User: The target is a carrier domain-containing protein from Candidatus Chisholmbacteria, possibly just one domain of it: MNPADNQGNQLNQELKIKSILSDHLGIAVQDLTPNADLREDLNAEELEIADLLMKLEKELAIRISREDAKRIKTVGDILEYFQD

The starting design is a 94-residue minibinder: SENPTVEELKEILRRLNRKIQYTYRRLAFNAQRYREAARTAAEEGGEEAEEAREKMAEVAGFIAWLKIKLEELKRERARFERKLRERIEEDARQ

This is the structural model for those sequences.
Amino acid sequence: MNPADNQGNQLNQELKIKSILSDHLGIAVQDLTPNADLREDLNAEELEIADLLMKLEKELAIRISREDAKRIKTVGDILEYFQD
Amino acid sequence: SENPTVEELKEILRRLNRKIQYTYRRLAFNAQRYREAARTAAEEGGEEAEEAREKMAEVAGFIAWLKIKLEELKRERARFERKLRERIEEDARQ
């Protein structure tokens, strides 16, 4: 695989994930930094987070188990889980 | 803890101020989203205009909810500001 192609695919997926986050949570992409805690920094409620994860599963065709969903704390956690 | 120290109260207030700042940023972002949808609803016709009106309603809901969250955060900040003042006075007497 060409390294430039792989890097381009990773960037496209990250942008897609952040676009979904931004649209669903009403949060500007610039505030969606990897360290941003969904609850403490972005003030998202549990229902919002649950709805977001369901949206991501559908849009990205990637299932997340209930156990793994409980481990999602930050934007970075979402990016790591849903890339590829 | 039940009786937090001055430093613990200051940290709580720093976290609350960050949450309030994020909430203002979310409000500004959603105000822009609302204006863009309103422009589309006014300038286009048919299904595109109807979709824009639906987006306006959705975004208005976000804005209303964010205003409620902001007022909750401000009340919490005021509560902890009082606790900090009271704890500083308590410590000064001892």

How does it sit?

Advisor: Two binder helices face an acidic surface. On helix 1, K19, R25, R26 and R33 form salt bridges with the target's E40, D31, E48 and D23, respectively, while F29 and N30 meet the target loop at G26. Helix 2 adds F62 against the target's L25 and W65 against its E45 and E48. All structures and outcomes here are computed, not measured.

User: What does E58R do to the binder?

Advisor: Predicted affinity is essentially unchanged. Position 58, on helix 2, goes from no steady contact to a salt bridge with the target's D23. The binder's R33 and K55 already pair with that aspartate, so another positive charge may add little. The starting design remains the parent, the best design so far.

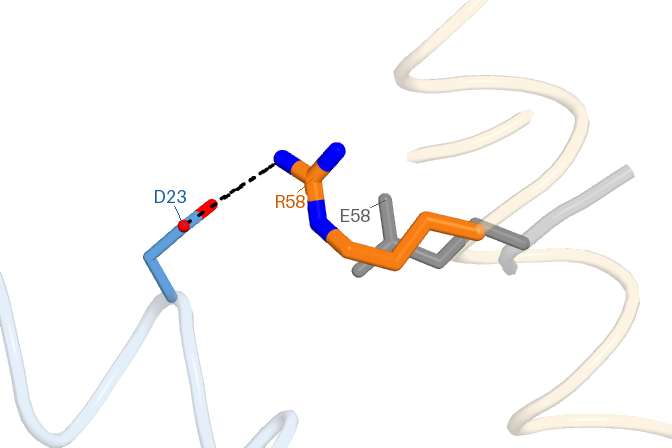
E58R beside the target's D23, with the old side chain gray, the new one orange and target residues blue. Here and below, any dashes link polar atoms that lie close in one sampled model; the description keeps to bonds found in a majority of the models.

User: And N30D/R33M/K55R?

Advisor: This mutant comes out behind in the prediction and is dropped. It has no reliable placement. In the parent, N30 hydrogen-bonds to the target's G26 backbone, and R33 and K55 pair with its D23. Adding an acid and removing a base plausibly suits this surface poorly.

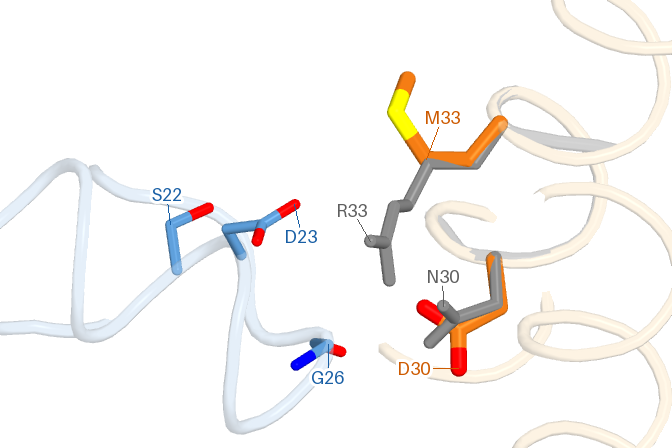
R33M and N30D laid onto the parent's pose, near the target's S22, D23 and G26.

User: What about V6I/R26N/F62L?

Advisor: Predicted affinity increases greatly, making this the parent. R26 had hydrogen-bonded to the backbone of the target's L25 and L42 and paired with its E48; N26 only grazes its G26, I27 and D31. L62 brushes the target's D23 through G26, where F62 rested on L25. Position 6 has no steady contact either way. Smaller side chains may let the helices seat better, but no substitution can be credited alone.

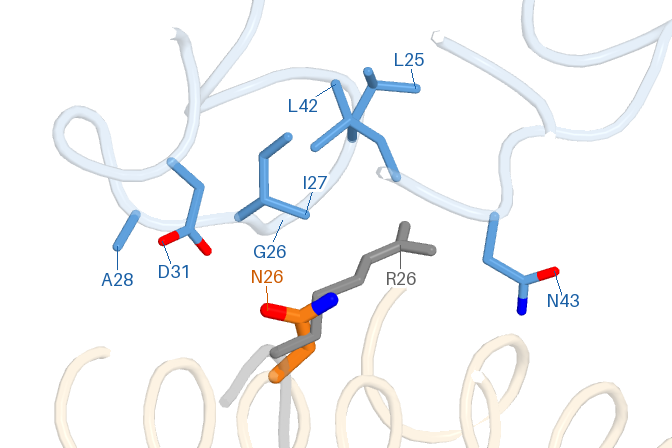
R26N among the target's L25, G26, I27, D31 and L42.

User: How does Y22M fare?

Advisor: It is predicted to improve binding and is carried forward. Y22, on helix 1, lay against the target's I27, D31 and L42 and hydrogen-bonded to D31. M22 keeps contact with D31, and the binder's K55 pairs with the target's D23. Flexible methionine may fit more easily than a rigid ring, though the contacts don't settle this.

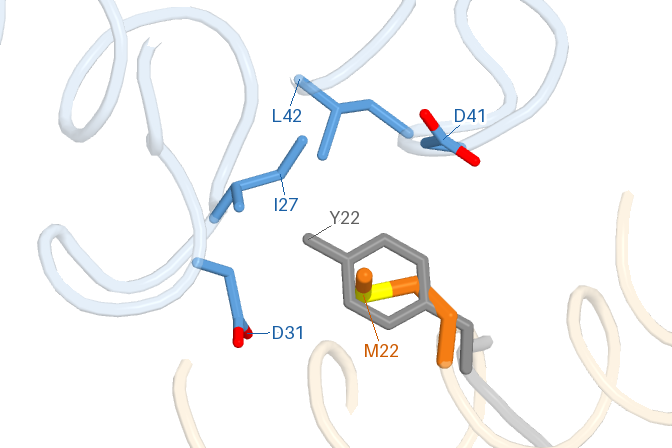
Y22M near the target's I27, D31, D41 and L42.

User: What happens with M22K/R25E/L62A?

Advisor: Predicted affinity decreases sharply, with no dependable binding arrangement, so the parent stays. M22 and R25 both met the target's D31, and R25E replaces attraction with likely repulsion. The new lysine or the shortened side chain at 62 could also contribute.

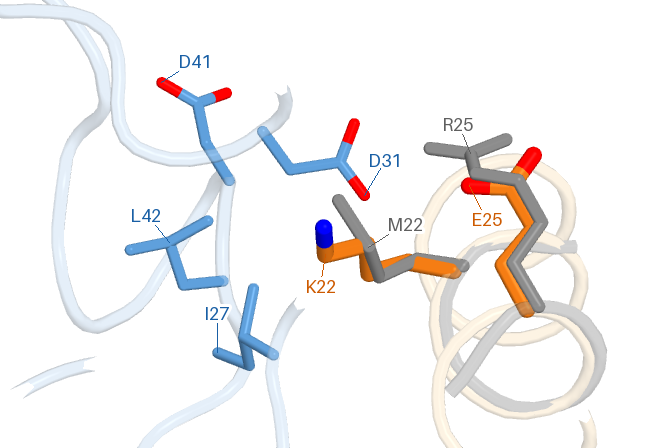
M22K and R25E laid onto the parent's pose, around the target's I27, D31, D41 and L42.

User: And L62P?

Advisor: It comes out far behind in the prediction and is discarded. L62 only lightly contacts the target's D23 through G26, yet the mutant cannot be placed with confidence. Proline lacks the backbone hydrogen a helix needs, so it probably distorts helix 2.

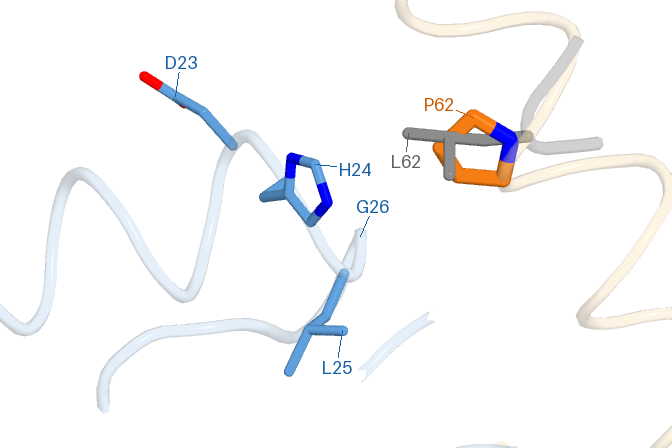
L62P near the target's D23, H24, L25 and G26.

User: What does T23I do?

Advisor: Predicted affinity increases, and this mutant becomes the parent. T23, on helix 1, just reached the target's N43, whereas the larger isoleucine rests against it. The binder's K19 also trades its salt bridge with the target's E40 for hydrogen bonds to the R39 and E40 backbone and to N43. The closer fit may help position that lysine.

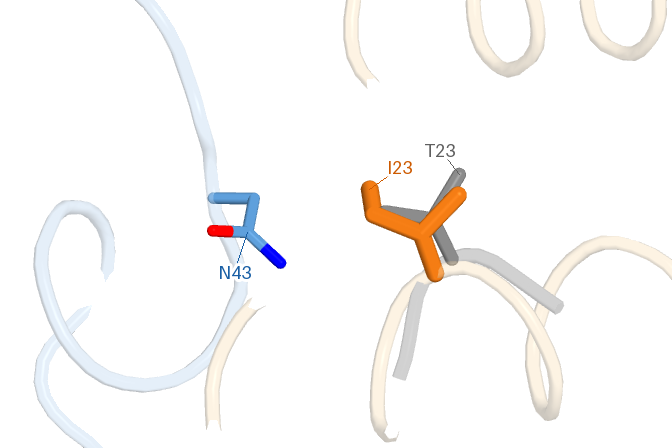
T23I beside the target's N43.

User: How about K19M?

Advisor: It is predicted to impair binding severely and is not kept. K19's hydrogen bonds give way to glancing contact with the target's E40 and N43, and the binder's I23 loses its hold on N43. Methionine has similar reach but no charged, hydrogen-donating tip, which probably explains the loss.

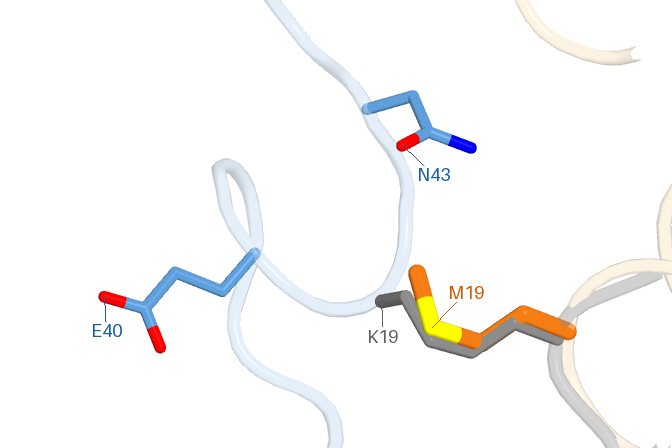
K19M near the target's E40 and N43, with the old binder laid onto the new pose.

User: And K19R?

Advisor: It comes out about level in the prediction, so lysine stays. R19 loses the bonds to the target's R39 and E40 backbone, but leans on E40 and still hydrogen-bonds to N43. Either long, positive side chain appears to serve.

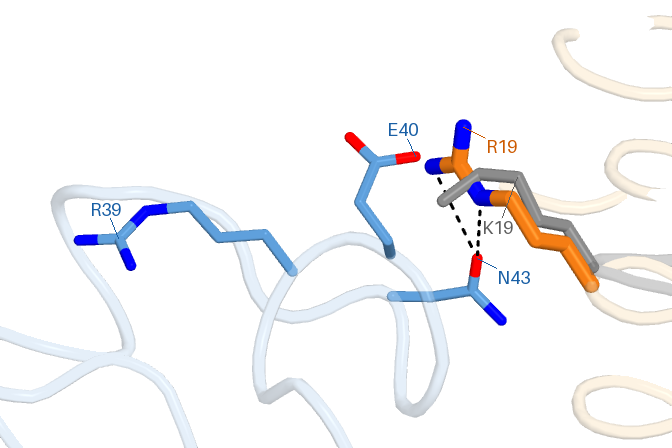
K19R with the target's R39, E40 and N43.

User: What about I23H?

Advisor: Predicted affinity decreases steeply, and isoleucine is retained. H23 still contacts the target's N43 and even adds a hydrogen bond. However, the binder's K19 loses its bond to the target's R39 and its own backbone bond to N43, while the binder's R15 loses a salt bridge with the target's E40. The ring seems to disrupt more than it contributes.

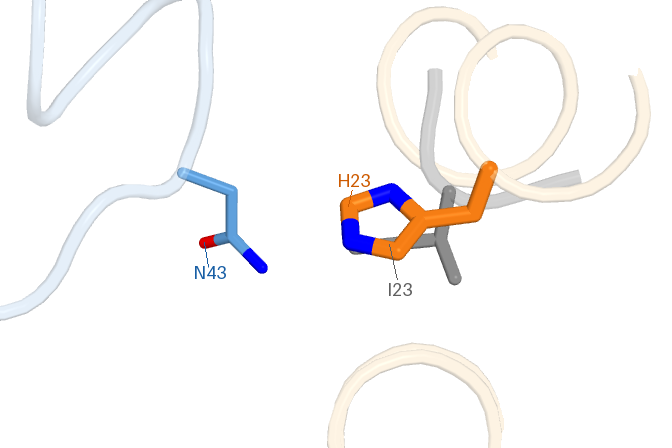
I23H beside the target's N43.

User: How does F29Y/R33M/G45E do?

Advisor: The prediction puts it far behind, and it is set aside. The binder adopts a different pose. F29 covered the target's G26, I27 and A28, but Y29 meets its M54, E57 and K58. R33 held the target's D23, whereas M33 skims its R63. Binder position 45, in a loop, makes no steady contact. Losing the D23 anchor may contribute to the move.

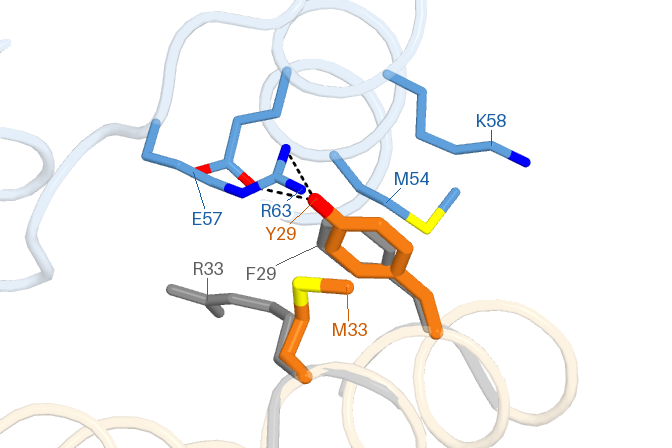
F29Y and R33M near the target's M54, E57, K58 and R63, with the old binder laid onto the new pose.

User: And M22H/R25Y/L62G?

Advisor: This combination is predicted to impair binding heavily, leaving the parent in place. No convincing pose emerges. It replaces M22, which lay against the target's D31 and L42, removes R25's salt bridge with D31, and puts helix-weakening glycine in helix 2. Any of these could be responsible.

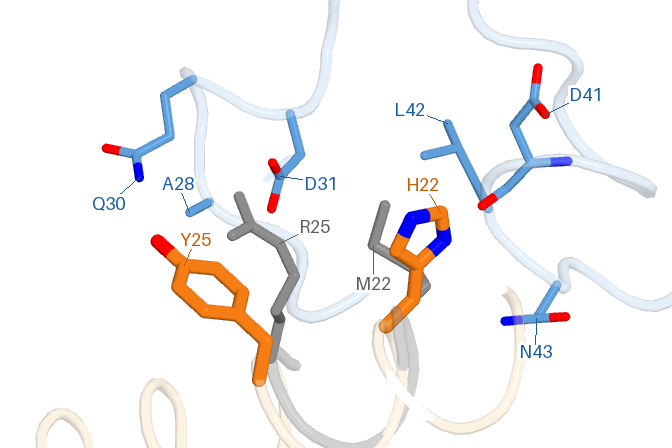
M22H and R25Y laid onto the parent's pose, near the target's D31, D41, L42 and N43.

User: What happens with K19L/F29W/K69M?

Advisor: Predicted affinity decreases greatly, and the mutant, whose placement is uncertain, is dropped. Both lysines hydrogen-bonded to the target's N43, and K69 also paired with its E48; nonpolar side chains can do neither. Tryptophan may also crowd the loop F29 covered, though the effects can't be separated.

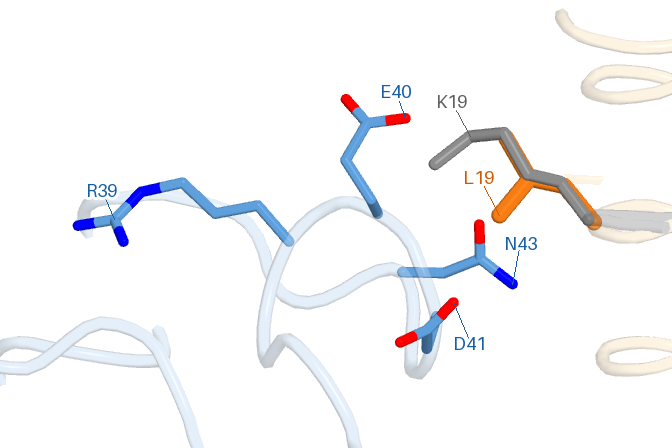
K19L laid onto the parent's pose, near the target's R39, E40, D41 and N43.

User: And K19Y?

Advisor: It falls far behind in the prediction, without a trustworthy pose, so K19 remains. Tyrosine can donate a hydrogen bond, but it is rigid and uncharged, and probably cannot reproduce lysine's bonds to the target's R39, E40 and N43.

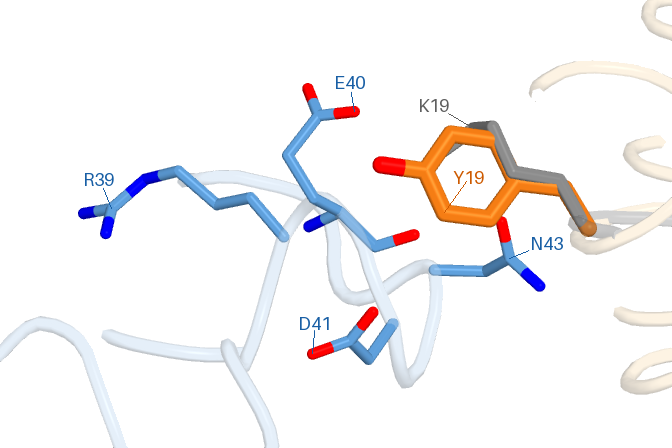
K19Y laid onto the parent's pose, beside the target's R39, E40, D41 and N43.

User: How about M22V/N26T/F29M?

Advisor: Binding is predicted to be greatly impaired, and the parent stands. The mutant has no well-defined placement. The original residues span the target's G26, I27, A28, D31 and L42. Valine and threonine branch near the backbone and suit helices less well, while methionine lacks F29's flat ring, so both shape and stability may suffer.

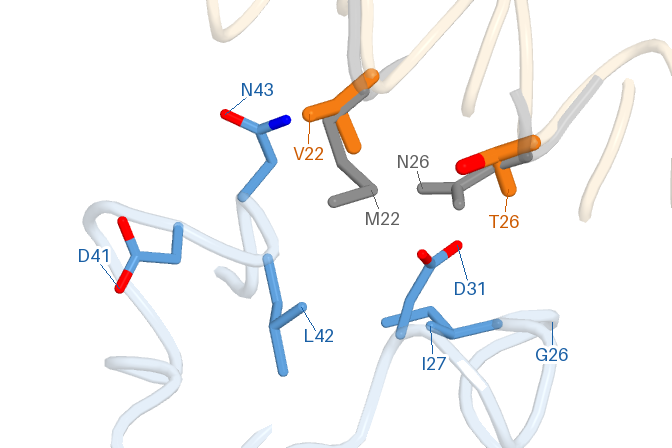
M22V and N26T laid onto the parent's pose, near the target's G26, I27, D31 and L42.

User: What does R33L do?

Advisor: Predicted affinity decreases sharply, so arginine stays. R33 bound the target's D23 through both a salt bridge and a backbone hydrogen bond. Leucine can form neither, and no reliable pose remains. This suggests R33 is an anchor, consistent with both mutants containing R33M.

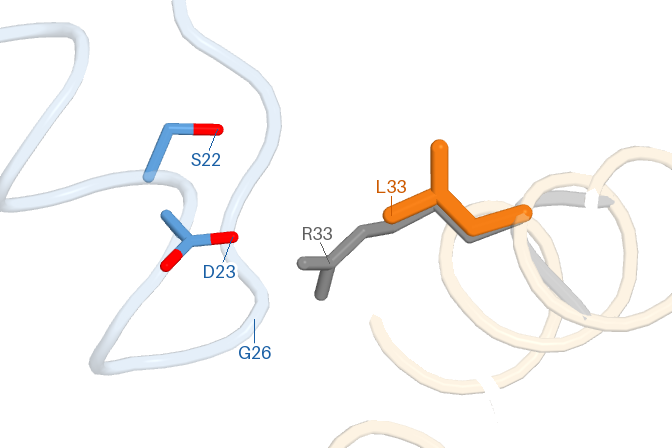
R33L laid onto the parent's pose, near the target's S22, D23 and G26.

User: Which design is best overall?

Advisor: V6I/Y22M/T23I/R26N/F62L comes out far ahead of the start in the prediction, with a confidently modelled interface: SENPTIEELKEILRRLNRKIQMIYRNLAFNAQRYREAARTAAEEGGEEAEEAREKMAEVAGLIAWLKIKLEELKRERARFERKLRERIEEDARQ

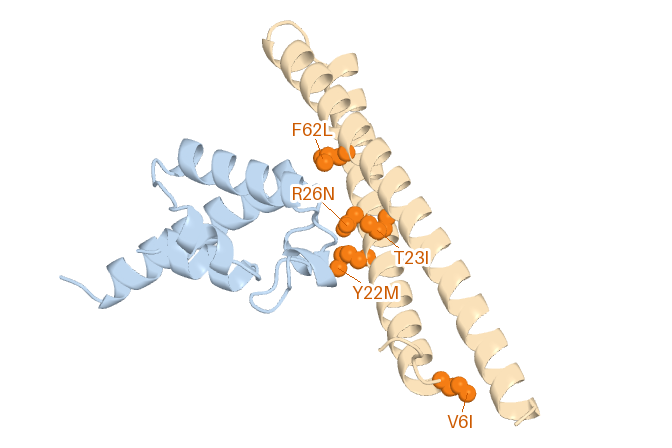
The final complex, with the target pale blue, the binder pale orange and side chains that differ from the start as orange spheres.

User: What does this target want from a binder?

Advisor: The predictions favor long, positive side chains that reach both acidic groups and backbone: lysine or arginine at binder position 19 for the target's E40 and N43 loop, and arginine at 33 for its D23. Between them, they favor methionine at 22 against the target's D31 and L42, and isoleucine at 23 against its N43.

The best design also keeps R25, F29, N30, K55 and K69, and gains the smaller N26 and L62, though these choices were mostly tested in combinations. W65 contributes contacts but is untested.

The predictions argue against uncharged replacements at 19 or 33, histidine at 23 and proline at 62. An extra salt bridge or hydrogen bond does not by itself raise predicted affinity, and may come at the expense of its neighbors.